Nanobody substitutions against a DUF1893 domain-containing protein

The target is a DUF1893 domain-containing protein from a Bacillota bacterium.

Target sequence: MTQVNDLELAKTELLTGDYALVIVKDGEVLFASKENSIGPIYQAVRQFGKTLEGASAADKVVGKAAALFCKTVGIKAVFARLISETAVEILTAAGIELEFDKSCPYILNRTRDGMCPIERLALDVDDGMALLEKVGRFLGDIR

Starting nanobody, numbered sequentially along the chain: EVQLVESGGGVVQPGGSLRLSCVASRIGYGIEVMAWYRQTPGNQRDWLATIFSSGTTYYADSVKGRFTVSRDNAKNTVYLQMNSLRPEDTALYYCRDFQYPYWGQGTLVTVSS

This is the structural model for those sequences.
Amino acid sequence: MTQVNDLELAKTELLTGDYALVIVKDGEVLFASKENSIGPIYQAVRQFGKTLEGASAADKVVGKAAALFCKTVGIKAVFARLISETAVEILTAAGIELEFDKSCPYILNRTRDGMCPIERLALDVDDGMALLEKVGRFLGDIR
Amino acid sequence: EVQLVESGGGVVQPGGSLRLSCVASRIGYGIEVMAWYRQTPGNQRDWLATIFSSGTTYYADSVKGRFTVSRDNAKNTVYLQMNSLRPEDTALYYCRDFQYPYWGQGTLVTVSS
């Protein structure tokens, strides 16, 4: 029996296809996006919900919000090119398998003169469902 | 190729202490983030503590206050100081570098009365 490693497939697709997010389950790509920021993981969670349980995700940048979303829907493994220290704690405490290229104290905004707006939005939120709602409003997806 | 070598395990009485070491085998390799895990037979590895090159640390609730992770960058070594040991701390202990995600042989800690 040939065993496909979903995390390695997601990581390979991310890097070779220049994607920002790739989600793989049972050897098949469920979602892939080249869009930066929180939008891709937010939309994947909205579109697939609990179908993501047991999936593996490769992501260009993982901050607190993305980590909480992964925990909430039951992602089992994550690869990140860049990950925040808080995201590392969240994923490891949740028992999610983790690999990454580089870590940082927190995710910076585009101009690199402060914290990413989504990192800031997530500072005082530890519940993934509550954060999903806040991010949805921030993105103009709900209400 | 980078290998992480765990050492310092042994047999202690309940209430005792041990210090574990994790050394990177490759000269010049700088450990950015290191975590400690432990495993009992038939179970998945449990996360215990993480230390970043920044000095930031995180601990699992089960070991908070009893275990301390630290690092000596000059020796390329990460330590796990384990105090107030209990029989349920008996396990094989591993260190993990998330940038080179492999598992070594671990170091055995046995806490018995």

All structures and binding outcomes described here are computed predictions, not measurements.

Candidate 1. The binder receives E32D and R96K. In CDR1, E32 hydrogen-bonds to target S103, including its backbone; in CDR3, R96 hydrogen-bonds to the backbone of target L98. The predicted verdict is a roughly equivalent binder, and the starting design is kept. D32 preserves the bonds to S103, while K96 only grazes L98 and binder Q99 loses contact with target F100. The arginine's hydrogen bond appears dispensable.

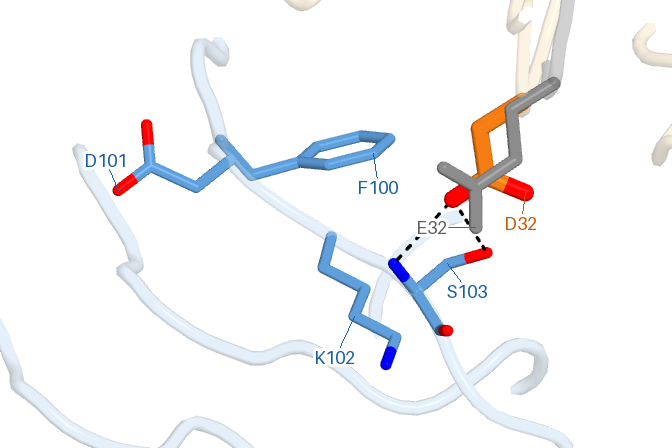
E32D near target F100, D101, K102 and S103, with the old side chain gray, the new one orange and target residues blue. In every panel, a dashed line is a polar contact in that particular model; only those that persist from model to model count as bonds in the text.

Candidate 2. Here F52S and P101L are examined. F52, in CDR2, rests against E85 and V88 of a target helix, and P101, in CDR3, against target E99. Predicted binding is greatly diminished, and both are discarded. No reliable binding arrangement emerges. Serine probably leaves the helix uncovered, though replacing the rigid proline could also disturb CDR3.

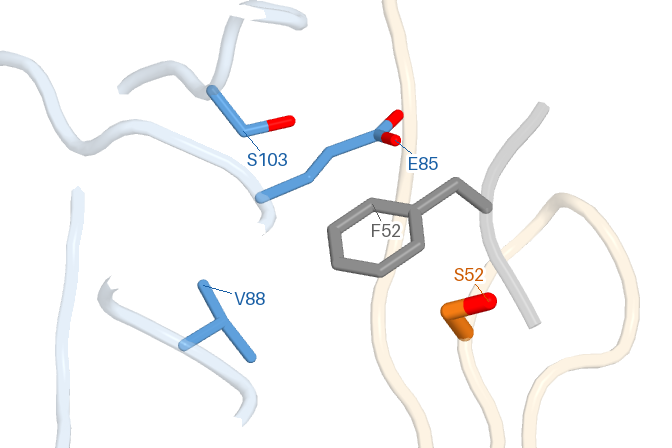
F52S beside target E85, V88 and S103.

Candidate 3. V33Y and F98L alter two binder residues that touch target F100. F98 also lies against target T92 and L98 and forms a backbone-to-backbone hydrogen bond with F100. Together the substitutions sharply lower predicted affinity and are dropped. The binder cannot be placed with confidence. Tyrosine may crowd position 33, and leucine may cover less of the nonpolar patch between the target's helix and strand.

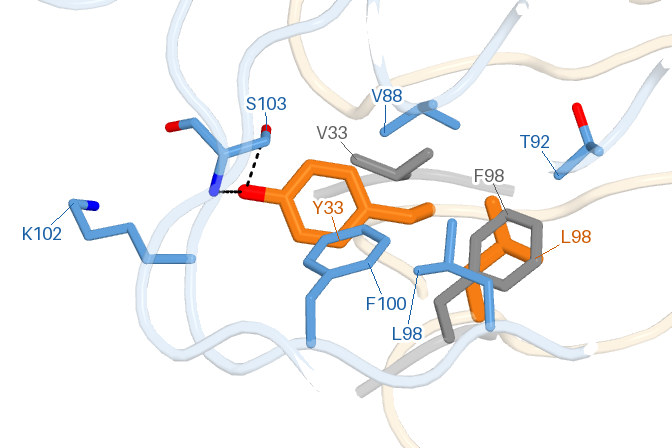
F98L and V33Y with target V88, T92, L98, F100, K102 and S103.

Candidate 4. E32W replaces the binder's hydrogen-bonding partner for target S103, and T56Y replaces a CDR2 threonine that touches and hydrogen-bonds to target E85. Predicted affinity decreases steeply relative to the starting design, which stays. The modelled placement is uncertain. Either bulky ring could disrupt a polar contact suited to a slimmer side chain.

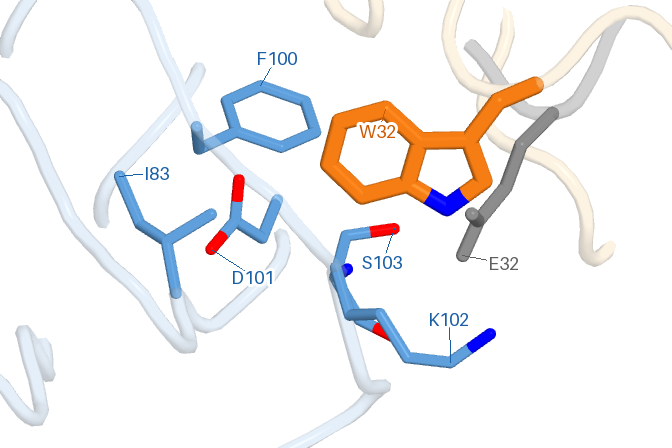
E32W, laid onto the earlier design's pose, near target I83, F100, D101, K102 and S103.

Candidate 5. F98Y adds a hydroxyl to the binder ring that contacts target T92, L98 and F100, while P101K replaces the proline beside target E99. The model suggests affinity far lower than before, so neither is retained. No dependable complex is found. Burying a hydroxyl or loosening the loop may cost more than lysine could gain near a glutamate.

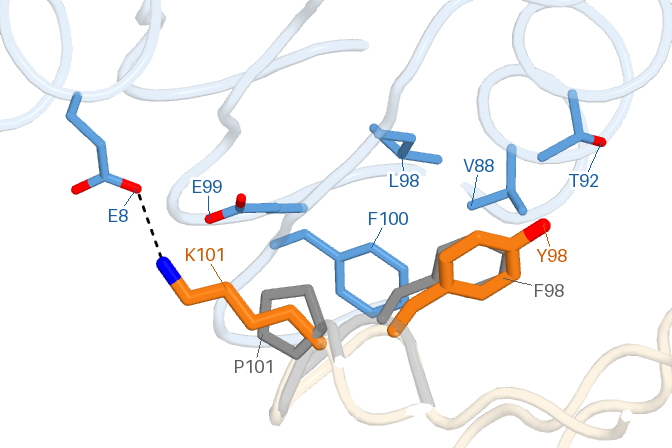
F98Y and P101K with target E8, V88, T92, L98, E99 and F100.

Candidate 6. R96H alone replaces the binder arginine that hydrogen-bonds to the backbone of target L98. The predicted verdict is an improved binder, which becomes the best design so far. H96 makes only marginal contact with L98, much as lysine did. The contacts do not explain the gain, but again suggest that this hydrogen bond is unnecessary.

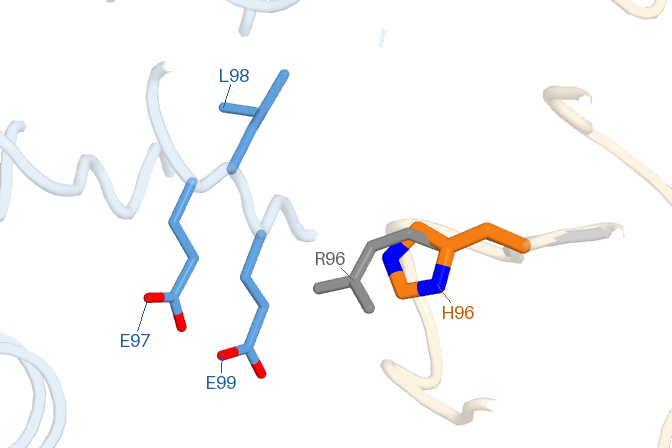
R96H near target E97, L98 and E99.

Candidate 7. Here S54D is examined, at a CDR2 serine that hydrogen-bonds to target E85. Binding is predicted to be much weaker, and S54 stays. The model settles on no trustworthy arrangement. Aspartate presumably removes a hydrogen-bond donor and sets one negative charge against another.

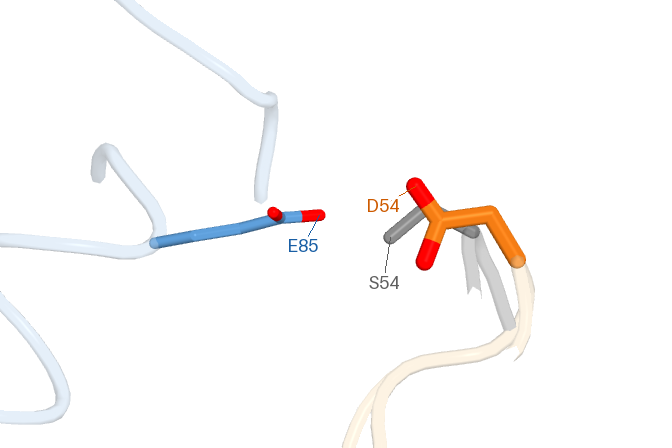
S54D, laid onto the earlier design's pose, beside target E85.

Candidate 8. V33T changes the binder valine against target F100, and Y58R changes a CDR2 tyrosine lying on target E85 and E89. The pair raises predicted affinity and joins H96 in the best design so far. T33 still touches F100 and adds a hydrogen bond to target S103, while R58 forms a salt bridge with E89. Binder Q99 loses its contact with F100. Both new polar interactions plausibly help, the arginine by complementing an acidic helix face, but their contributions cannot be separated.

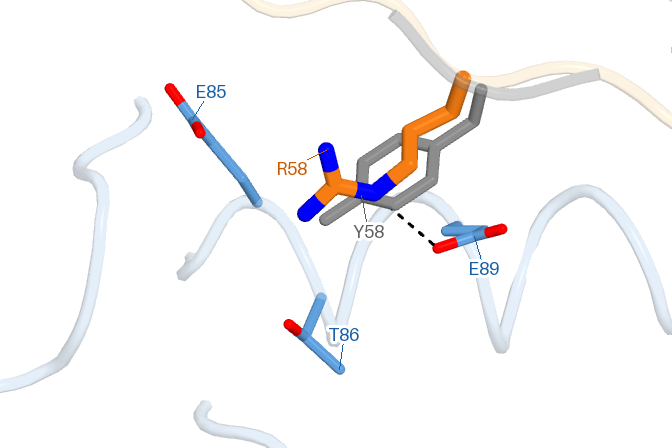
Y58R with target E85, T86 and E89.

Candidate 9. T33L removes the binder hydroxyl that bonds to target S103, and F98T removes the ring against target T92, L98 and F100. Predicted affinity falls far below that of the best design so far, and both are rejected. No convincing pose results. Leucine cannot supply the side-chain hydrogen bond, and threonine is probably too small to replace phenylalanine; either could be responsible.

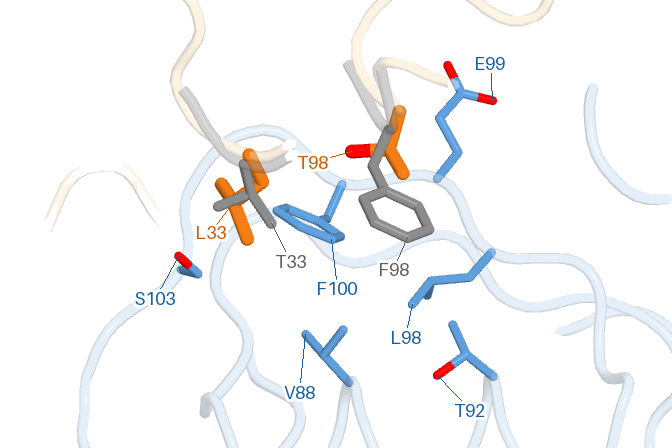
F98T and T33L, laid onto the earlier design's pose, with target V88, T92, L98, E99, F100 and S103.

Candidate 10. F98D alone changes the binder residue covering target T92, L98 and F100. The model suggests that it leaves affinity much lower than before, and F98 is kept. The binder's position becomes uncertain. This isolated substitution shows that the site matters, probably because aspartate both gives up the ring's contacts and brings charge into nonpolar surroundings.

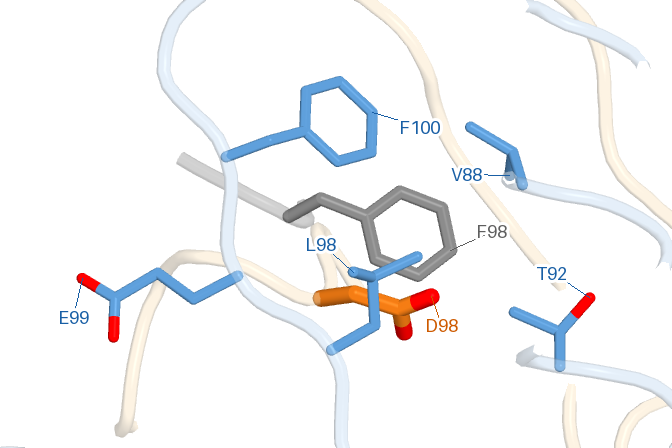
F98D, laid onto the earlier design's pose, with target V88, T92, L98, E99 and F100.

Candidate 11. F52Y and P101E alter the binder ring now touching target E85, V88 and S103, and the proline against target E99. The predicted verdict is a severely impaired binder, which is set aside. It adopts a different pose, with Y52 against target E53, G54 and G74, and E101 touching target D127 with a backbone hydrogen bond. The original site may lack room for the hydroxyl, or target E99 may repel the new glutamate.

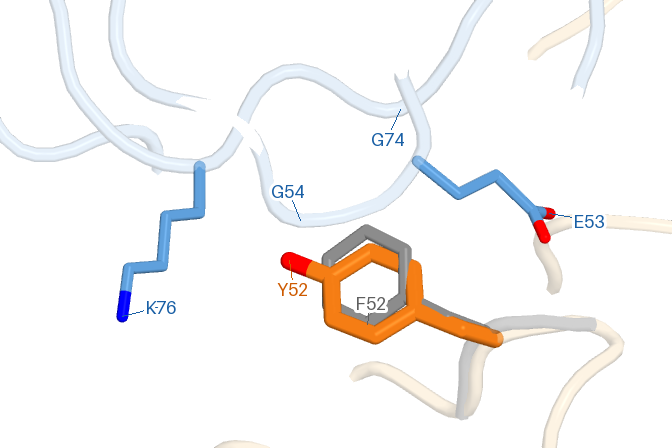
F52Y near target E53, G54, G74 and K76, with the old binder laid onto the new pose.

Candidate 12. Here T33S and T56S are examined, each removing a methyl group. Binder T33 touches target F100 and hydrogen-bonds to S103; T56 touches and hydrogen-bonds to target E85. Predicted binding is enhanced, and both serines enter the best design so far. The hydrogen bonds and F100 contact survive, although S56 no longer packs against E85 and binder P101 leaves target E99. Binder E32 gains contact with target K102 and regains its bonds to S103. The smaller side chains may let CDR1 settle closer to the target strand.

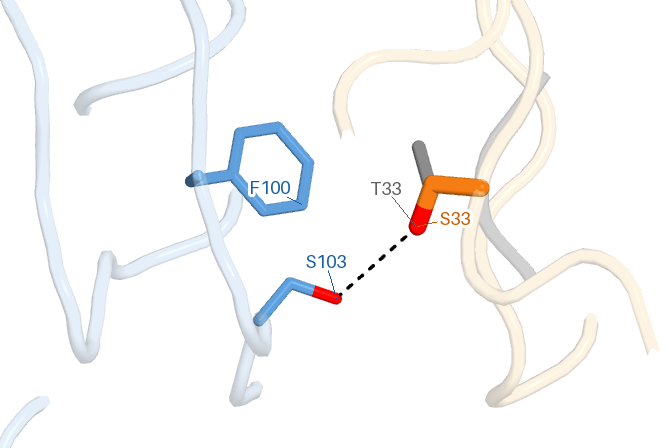
T33S beside target F100 and S103.

Candidate 13. S56T restores threonine at the binder's hydrogen bond to target E85, and F98L replaces the ring now contacting target V88, T92, L98 and F100. The pair greatly lowers predicted affinity and is dropped. T56 bonds to and touches E85. L98 of the binder keeps the backbone bond and contact with target F100 but loses the other partners. Binder S33 also loses its bond to target S103, and framework W47 its contact with target E89. Leucine is the likelier cause, since threonine served in earlier designs.

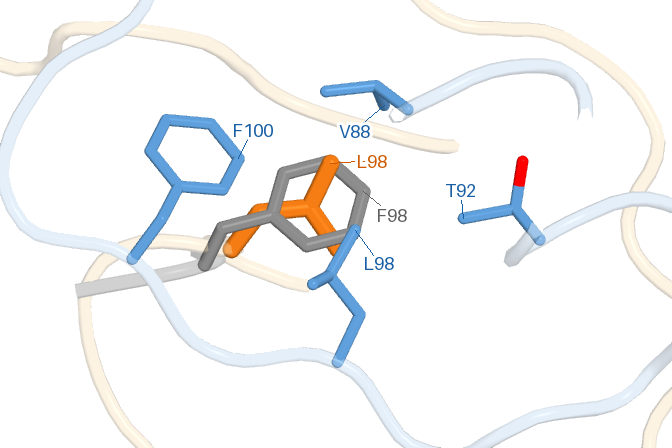
F98L with target V88, T92, L98 and F100.

Candidate 14. Q99E changes a CDR3 glutamine that hydrogen-bonds to the backbone of target D101. Predicted affinity decreases markedly against the best design so far, so Q99 remains. E99 of the binder merely brushes target F100, and binder E32 loses its contacts with target K102 and S103. Glutamate lacks the amide's donor group and may be repelled by D101, apparently unsettling the neighboring loop too.

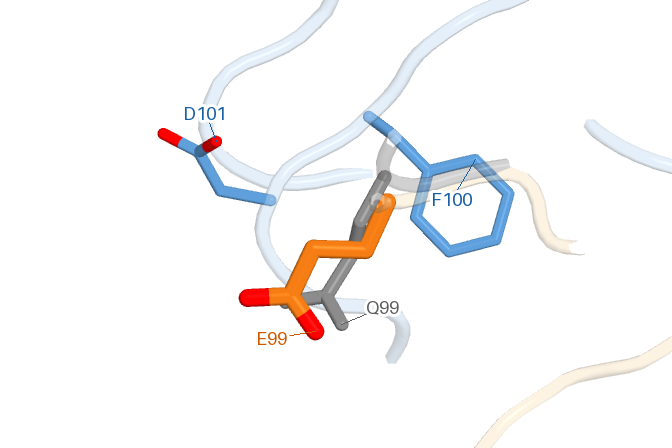
Q99E near target F100 and D101.

Candidate 15. S53D changes a CDR2 serine that scarcely reaches target S103, and F98L again replaces the binder ring on target V88, T92, L98 and F100. The model suggests far lower affinity than before, and neither is adopted. D53 finds no stable partner, the leucine holds only F100, and binder E32 and S33 each lose a hydrogen bond to S103. The recurring loss of nonpolar contact implicates F98L, although it is never tested alone.

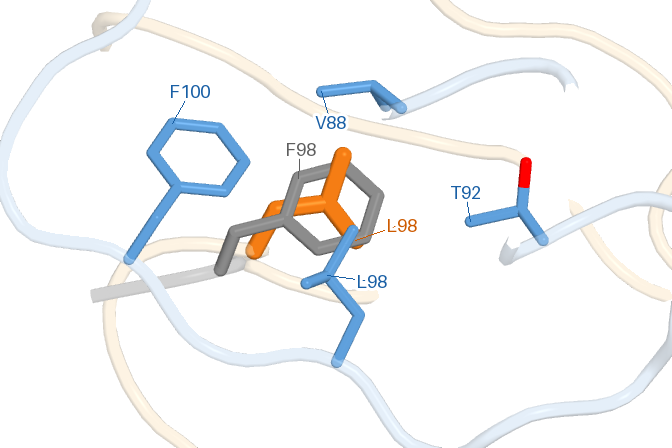
F98L among target V88, T92, L98 and F100.

Candidate 16. F52H replaces the binder ring against target E85, V88 and S103. The predicted verdict is a strongly impaired binder, and F52 is retained. H52 still touches E85 and V88 and gains a hydrogen bond to target E89, while binder P101 returns to target E99. However, position 52 no longer reaches S103, binder S33 loses its bond there, and binder W47 and R58 lose contact with target E89 and E85, respectively. A smaller, polar ring seems to fit poorly despite its new bond.

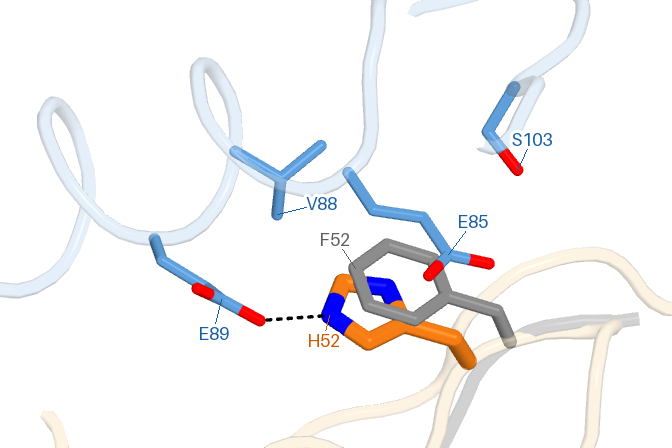
F52H with target E85, V88, E89 and S103.

The best design overall is candidate 12, carrying V33S, T56S, Y58R and R96H. It is predicted to bind far better than the starting nanobody, through a confidently modelled interface.

Final sequence: EVQLVESGGGVVQPGGSLRLSCVASRIGYGIESMAWYRQTPGNQRDWLATIFSSGSTRYADSVKGRFTVSRDNAKNTVYLQMNSLRPEDTALYYCHDFQYPYWGQGTLVTVSS

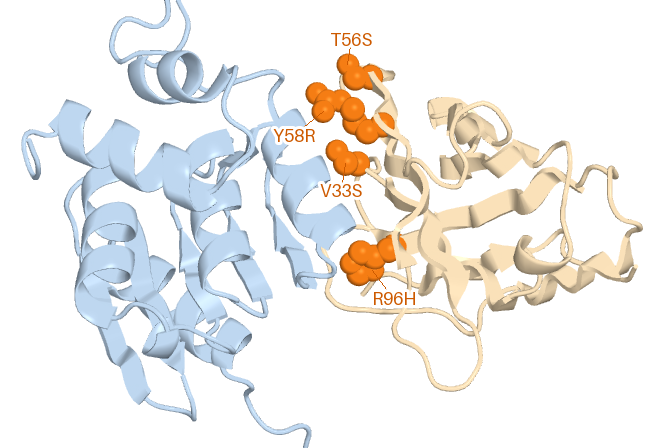
The final complex, with the target pale blue, the binder pale orange and side chains that differ from the start as orange spheres.

The predictions favor a nonpolar center bordered by well-matched polar groups. Binder F98 covers target V88, T92, L98 and F100 while pairing with the strand backbone. F52 lies against target E85, V88 and S103, and W47, never varied, against target E89, T92 and A93. Phenylalanine is preferred at both 52 and 98: every candidate replacing either fares much worse, though only F52H and F98D are tested alone.

Along the acidic helix, the predictions favor small hydroxyl donors at binder positions 54 and 56 for target E85, and arginine at 58, which forms a salt bridge with target E89 and hydrogen-bonds to T86. Along the strand, they favor an acidic residue at 32 and serine at 33 for target S103, and glutamine at 99 for the backbone of target D101. Histidine is favored at 96 for reasons the contacts leave open.

The predictions argue against negative charge at binder positions 54, 98 and 99. They also discourage bulky residues at 32, 33 and 56 and replacement of P101, although that evidence comes only from paired substitutions.